# Substitutions in a minibinder against chorismate mutase

The target is chorismate mutase from Andreprevotia.

Target sequence: MSEAAVSTEHPLAPLRSQIDEIDAQLLQLLARRFVLTDEVGHYKAQQGLPPVDAEREAAQMVRIAERATALQVDPQLAQQWFRLVIDRVVQRHREIADQQHPVA

Starting minibinder: SEAEIARLRKAVLAKAEKVIARFERLAKRHPEQAEDLNGYIKVLRKQYKAVEKAKGKKEIIRGKFYVNYAANRIQTLEEQAAAEEGEEGQ

Here is the predicted structure of the unmutated complex.
Amino acid sequence: MSEAAVSTEHPLAPLRSQIDEIDAQLLQLLARRFVLTDEVGHYKAQQGLPPVDAEREAAQMVRIAERATALQVDPQLAQQWFRLVIDRVVQRHREIADQQHPVA
Amino acid sequence: SEAEIARLRKAVLAKAEKVIARFERLAKRHPEQAEDLNGYIKVLRKQYKAVEKAKGKKEIIRGKFYVNYAANRIQTLEEQAAAEEGEEGQ
């Protein structure tokens, strides 16, 4: 029997393959999101706008929780996940601003 | 029910008060971050008033989502502030 016959002893393989594909799609969407937030960061640096708007962030976090609830995803998990993403975006916006106006 | 809504409102308002106090204490200890921290306080107070006035469960749940978010956020910000203080001490 070939090595392929041994692989049929993994009944979870089809589910794991689908999960891996979803993980790849999530990363693709995240990468596309960072492209857009970089464009926002360059605009903010050019216009001298602050990196954080507290009321816009609050509305975003509430909407994330509402959409997560509708999708039967834990809203606290969703907010924590997006907080990690947004922290990196804020850091990136700071880096972009520093590239245009290096601190002495 | 009215009783269920009243219990939820009370719980959300109580948590909001505690979270506001944590943001206020951190802002006093770190004046360089006060502008950003006051942004959270302003929104929390706006959510507090909205929950006080809410006639239905939906608006209270929206307030709860933000209050819970802010509660996790202040914990992270407190940890970051403590780490920065340790770096300055070196």
């Amino acid at each position: 029997m070939s090595e392929a016959a041994v692989s049929t002893e993994h009944p979870l393989a089809p589910l794991r393959s689908q999960i891996d594909e979803i993980d790849a799609q999530l990363l693709q969407l995240l990468a596309r999101r960072f492209v857009l937030t970089d464009e926002v960061g360059h605009y903010k640096a050019q216009q001298g706008l602050p990196p954080v708007d507290a009321e816009r962030e609050a509305a975003q976090m509430v909407r994330i929780a509402e959409r997560a609830t509708a999708l039967q995803v834990d809203p606290q998990l969703a907010q924590q996940w997006f907080r990690l993403v947004i922290d990196r975006v804020v850091q990136r916006h700071r880096e972009i601003a520093d590239q245009q106006h290096p601190v002495a | 029910s009215e009783a269920e809504i009243a219990r939820l409102r009370k719980a959300v308002l109580a948590k909001a008060e505690k979270v506001i106090a944590r943001f206020e204490r951190l802002a006093k200890r770190h004046p360089e971050q006060a502008e950003d921290l006051n942004g959270y306080i302003k929104v929390l107070r706006k959510q507090y008033k909205a929950v006080e006035k809410a006639k239905g469960k939906k608006e209270i749940i929206r307030g709860k989502f933000y209050v819970n978010y802010a509660a996790n956020r202040i914990q992270t910000l407190e940890e970051q502030a403590a780490a920065e203080e340790g770096e300055e001490g070196q």

All structures and binding outcomes here are computed predictions, with no experiment behind them.

## Step 1: V43L/K46N

In short, V43L/K46N is a large setback for predicted binding. In the starting binder, Val43 rests against target Ala54, Glu55 and Ala58, while Lys46, also on helix 2, forms a salt bridge with Glu55. The variant has no reliable placement on the target. Lost charge or leucine's extra bulk could be responsible.

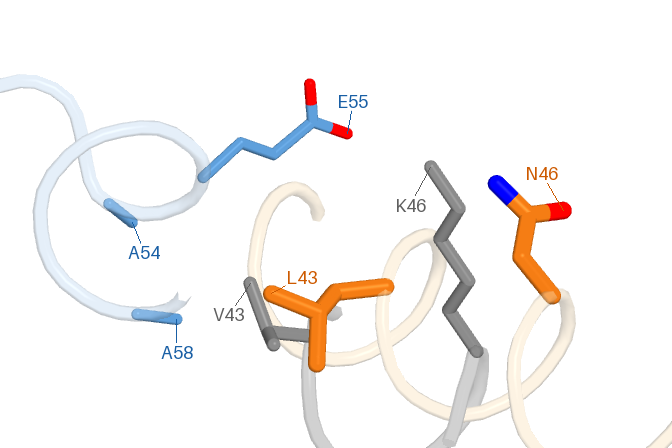
V43L/K46N, with old side chains gray, new ones orange, and target Ala54, Glu55 and Ala58 blue. Throughout, dashed lines are the polar contacts of just the one model drawn; only those that persist from model to model count as bonds in the text.

## Step 2: R62F/R73A

The starting binder is next modified through R62F/R73A, and its predicted affinity falls sharply. On helix 3, binder Arg62 originally touches target Val62 and pairs with Glu66, while binder Arg73 pairs with target Asp87. Neither replacement can form a salt bridge, which may explain why no convincing complex emerges.

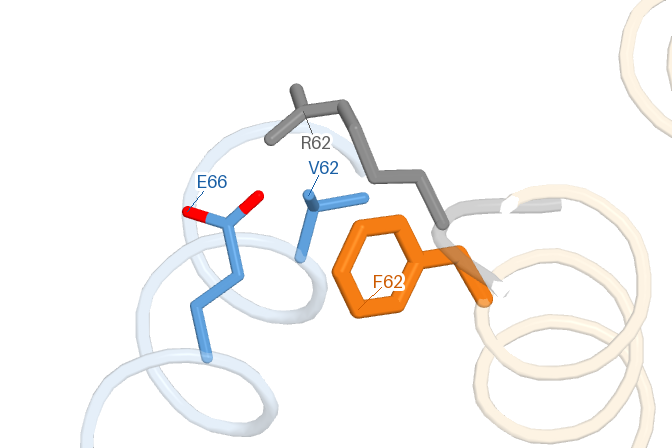
R62F beside target Val62 and Glu66.

## Step 3: Y66F

Modeling suggests that with Y66F the binder loses affinity. Binder Tyr66 lies against target Ala58, and removing just its hydroxyl leaves the binding mode uncertain. That contact alone does not explain the loss. The starting sequence remains the working design.

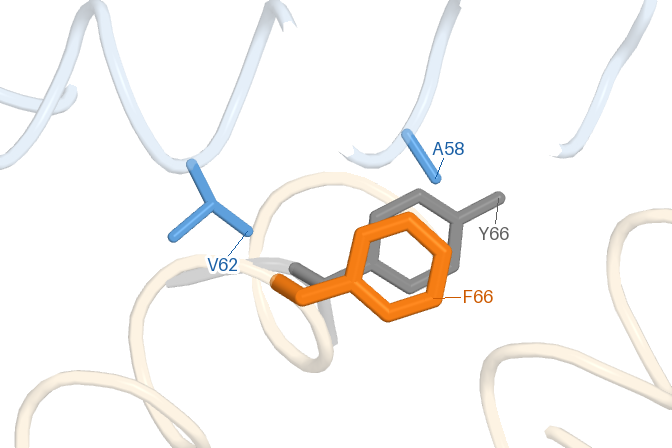
Y66F beside target Ala58 and Val62.

## Step 4: N72Y/R73Y

With N72Y/R73Y, predicted binding goes up. Binder Asn72 only grazes target Gln76 and Gln80, whereas Tyr72 settles against Gln80 and Arg83. Binder Tyr73 gives up the salt bridge to target Asp87 but still touches Arg83, now without a positive charge beside it. Better packing and less repulsion may both help.

On helix 2, binder Asp36 and Tyr40 gain contact with target Val52, and Asp36 pairs with target Arg94, although binder Val43 leaves target Ala58. Both substitutions enter the working design.

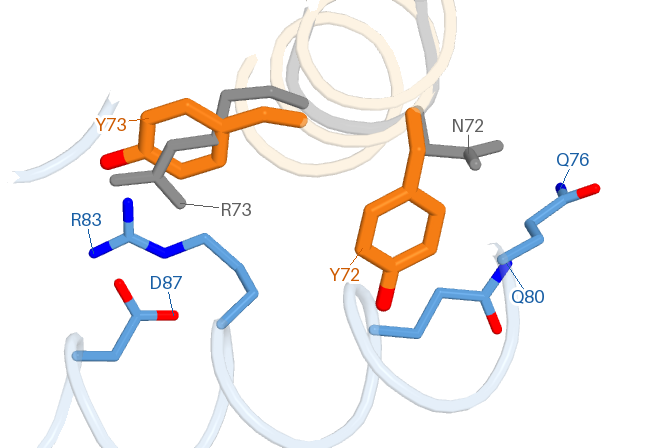
N72Y/R73Y with target Gln76, Gln80, Arg83 and Asp87.

## Step 5: R62E/Y72D

Carrying R62E/Y72D, the binder is expected to bind less readily. Binder Glu62 still touches target Val62 but faces Glu66 with a like charge where there was a salt bridge. Binder Asp72 hydrogen-bonds to target Gln76 and Gln80, giving up the ring's packing against Gln80 and Arg83. The new bonds apparently cannot cover these costs, and the pair is dropped.

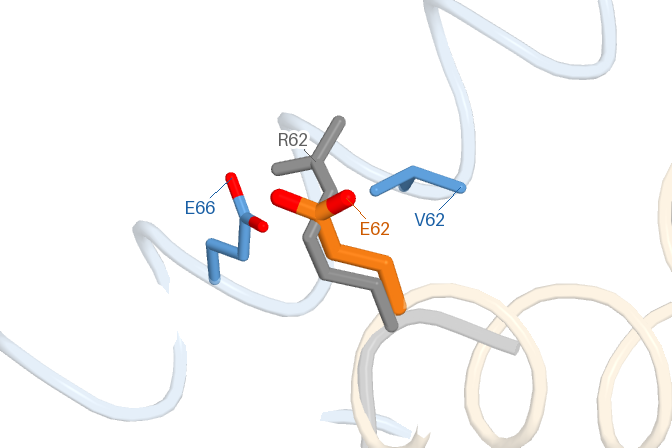
R62E beside target Val62 and Glu66.

## Step 6: Y40N/Y72F

Y40N/Y72F is classed as strongly affinity-reducing in the prediction. Binder Tyr40 covers target Val52, Ala54 and Glu57 and hydrogen-bonds to Glu57. The shorter Asn40 hardly reaches Ala54, and binder Asp36 also slips off Val52. Binder Phe72 keeps tyrosine's packing partners, so position 40 is the likelier cause. Neither substitution is kept.

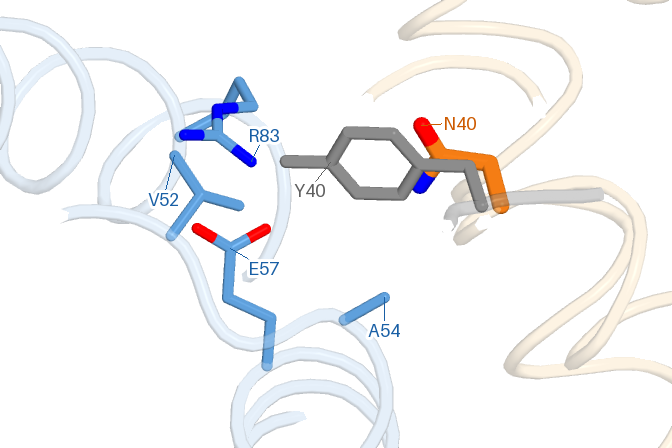
Y40N with target Val52, Ala54, Glu57 and Arg83.

## Step 7: F65Q/Y66W/Y72Q

The predicted result of F65Q/Y66W/Y72Q is a major setback. In the working design, Phe65 nestles against target Ala65, Glu66 and Pro75, with a backbone hydrogen bond to Gln79. The variant removes that ring and binder Tyr72's, while enlarging the one facing target Ala58. It cannot be docked with confidence, so the individual effects are unclear, and it is discarded.

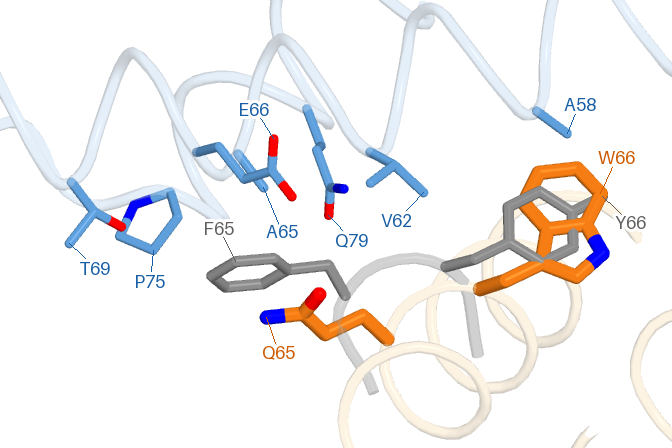
F65Q/Y66W with target residues including Ala58, Ala65, Glu66, Pro75 and Gln79.

## Step 8: E2A/V43Q/Y69H

Through E2A/V43Q/Y69H, the binder's predicted affinity rises. Binder Gln43 reaches target Ala58 as well as Ala54 and Glu55. Binder His69 loses tyrosine's contact with target Gln79 but keeps Met61 and the hydrogen bond to Arg83. Binder Tyr73 also gains a hydrogen bond to target Asp87, perhaps because the smaller ring nearby lets helix 3 settle.

Binder position 2, on helix 1, makes no lasting contact either way. No single substitution can take the credit, and all three are carried forward.

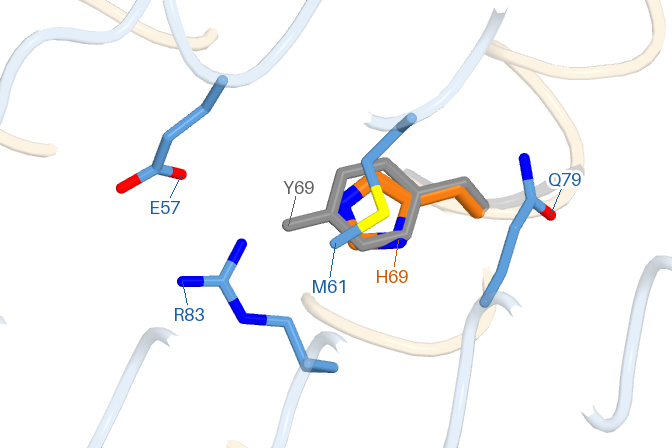
Y69H with target Glu57, Met61, Gln79 and Arg83.

## Step 9: Q43L/Y66F

Modeling indicates that Q43L/Y66F costs the binder much of its affinity. Binder Leu43 loses target Ala58, while binder Phe66 keeps Ala58 and adds Val62. Further along, binder Asp36 and Tyr40 leave target Val52, and the salt bridge to target Arg94 breaks. Both substitutions appeared in earlier losses, suggesting that extra hydrophobicity at these sites does not help. The working design stands.

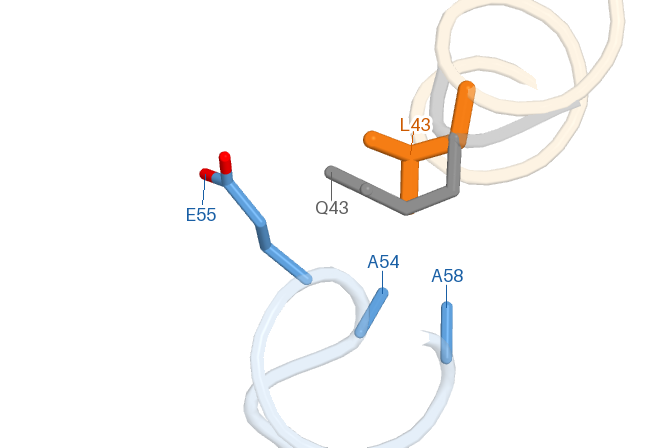
Q43L beside target Ala54, Glu55 and Ala58.

## Step 10: H69D

What H69D does to predicted binding is send it far down. Binder Asp69 still touches target Met61, and a salt bridge to Arg83 replaces histidine's packing and hydrogen bond there. Plausibly, stripping water from a carboxylate next to methionine costs more than the ion pair repays. His69 stays.

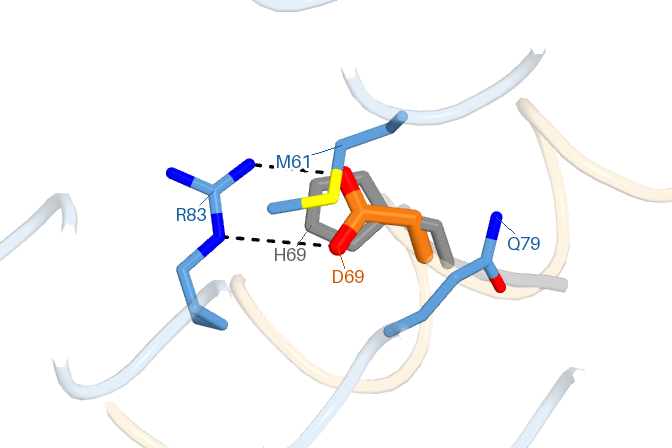
H69D with target Met61, Gln79 and Arg83.

## Step 11: Q43V/Y72N/Y73R

Given Q43V/Y72N/Y73R, the binder is predicted to bind far less readily. All three positions revert to their starting residues, and no dependable binding mode remains. Losing the rings against target Gln80 and Arg83 and returning a positive charge near Arg83 would fit step 4, though losing binder Gln43 may matter too. The reversions are rejected.

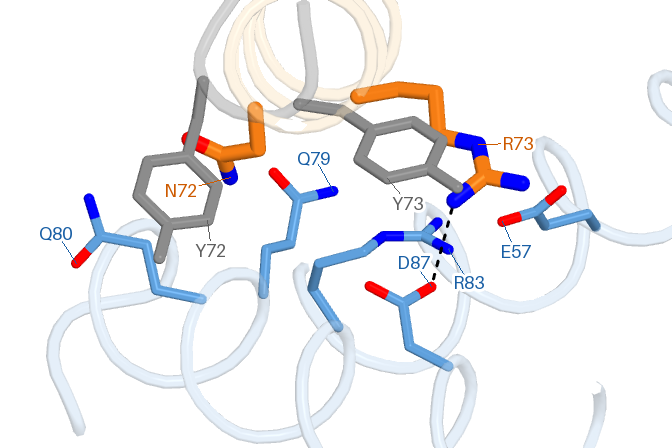
Y72N/Y73R with target residues including Gln80, Arg83 and Asp87.

## Step 12: D36L

The D36L mutant is computed to be strongly affinity-reducing. Binder Asp36 touches target Val52 and pairs with Arg94, but Leu36 holds no stable contact. Binder Tyr40 also abandons its packing against target Val52, Ala54 and Glu57 and hydrogen-bonds to Arg83. The aspartate seems to anchor this part of helix 2, and it is retained.

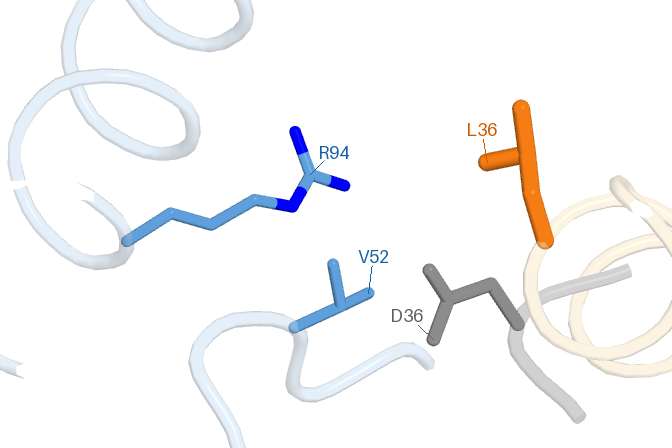
D36L beside target Val52 and Arg94.

## Step 13: D36I/K46R/F65S

D36I/K46R/F65S amounts to a large predicted setback. The binder loses both the acid that pairs with target Arg94 and the ring against target Ala65 and Pro75, and its position becomes uncertain. Binder Arg46 could in principle still pair with target Glu55, but cannot be judged in this company. None is adopted.

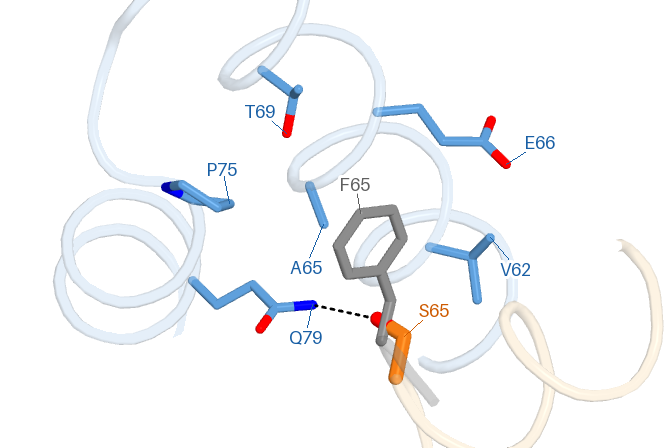
F65S with target residues including Ala65, Glu66, Pro75 and Gln79.

## Step 14: Y40R/Q43V/H69Y

When the binder is modified through Y40R/Q43V/H69Y, its modeled affinity falls. Binder Arg40 trades the ring's packing for a salt bridge to target Glu57, bringing a like charge near Arg83. Binder Val43 loses target Ala58, while binder Tyr69 adds contact with target Gln79 and a hydrogen bond to Glu57.

Meanwhile, binder Asp36 lets go of target Val52 and Arg94, and binder Tyr73 loses its bond to target Asp87. The losses appear to outweigh the gains, and the working design is unchanged.

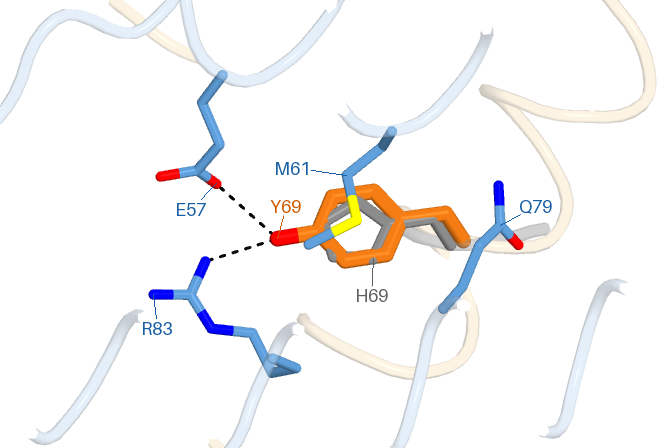
H69Y with target Glu57, Met61, Gln79 and Arg83.

## Step 15: Q47F

Modeling suggests that the binder gains affinity with Q47F. On helix 2, binder Gln47 has no persistent partner, whereas Phe47 lies against target Val62. The benefit probably comes from covering a nonpolar side chain without sacrificing an existing contact. Phe47 joins the working design.

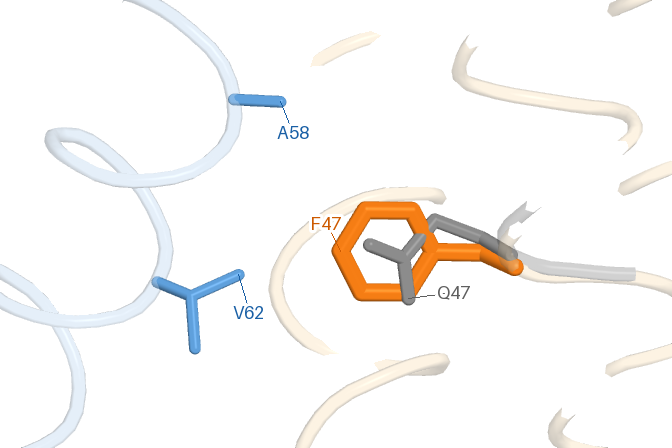
Q47F beside target Ala58 and Val62.

## Step 16: Y40Q/Q43M/Y72F

With Y40Q/Q43M/Y72F, predicted binding goes down steeply. Binder Met43 and Phe72 keep their predecessors' packing partners, but Gln40 only brushes target Ala54 and Glu57, and binder Asp36 loses target Val52. As in step 6, suspicion falls on removing Tyr40, although both variants also share Y72F. The set is dropped.

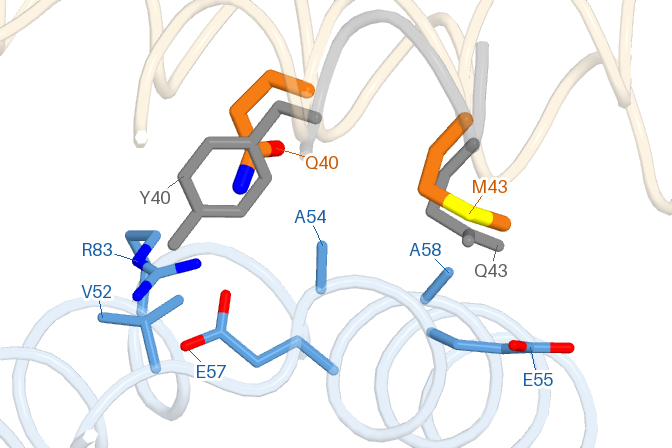
Y40Q/Q43M with target residues including Val52, Ala54, Glu55, Glu57 and Ala58.

## Step 17: G39V

Bearing G39V, the binder is expected to bind much less readily. Binder Gly39 scarcely meets target Ala54, whereas Val39 presses against it. Binder Phe47 gains target Ala58, but binder Asp36 loses target Val52. The added bulk may wedge this part of helix 2 away, and glycine stays.

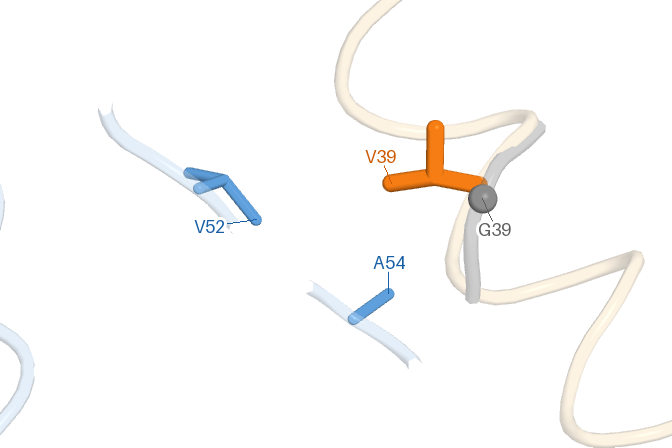
G39V beside target Val52 and Ala54.

## Step 18: H69M/Y73F

The prediction classes H69M/Y73F as strongly affinity-reducing. Binder Met69 touches target Met61 and Gln79 but loses histidine's hold on Arg83. Binder Phe73 stays against Arg83 yet lacks the hydroxyl that bonds to target Asp87. The missing polar interactions are a likely cause, and neither substitution is kept.

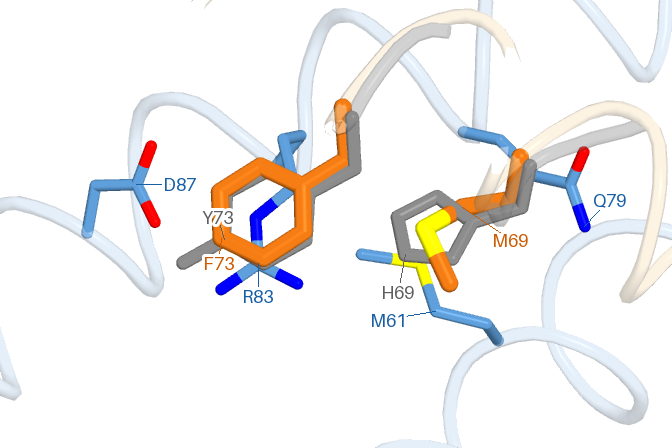
H69M/Y73F with target Met61, Gln79, Arg83 and Asp87.

## The final design: E2A/V43Q/Q47F/Y69H/N72Y/R73Y

The working design from step 15 is the best overall, with a confidently modeled interface and far better predicted binding than the start.

Final sequence: SAAEIARLRKAVLAKAEKVIARFERLAKRHPEQAEDLNGYIKQLRKFYKAVEKAKGKKEIIRGKFYVNHAAYYIQTLEEQAAAEEGEEGQ

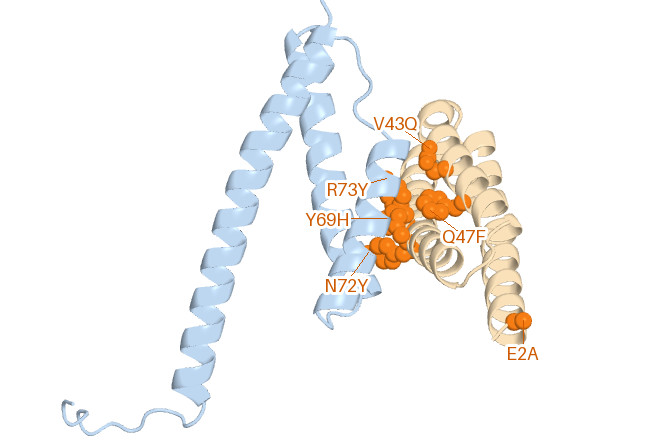
The final complex, with the target pale blue, the binder pale orange and the substituted side chains as orange spheres.

## What this target wants

On binder helix 2, the predictions favor an acid at 36 for target Arg94, tiny glycine at 39, and tyrosine at 40 across target Val52, Ala54 and Glu57. They also favor glutamine at 43 reaching target Ala58 and phenylalanine at 47 covering target Val62. Binder Lys46 pairs with target Glu55, though it is never varied alone.

On helix 3, the favored binder has arginine at 62 for target Glu66, phenylalanine at 65 against target Ala65 and Pro75, and tyrosine at 66 over target Ala58. Around target Arg83, the predictions prefer rings with polar groups: binder His69, Tyr72 and Tyr73, the last bonding to target Asp87.

They disfavor like charges near target Glu66 or Arg83, bulk at binder position 39, and swapping interface rings for small polar side chains or removing their hydroxyls. Above all, avoid buying a new contact at the expense of established ones, especially those of binder Asp36 and Tyr40.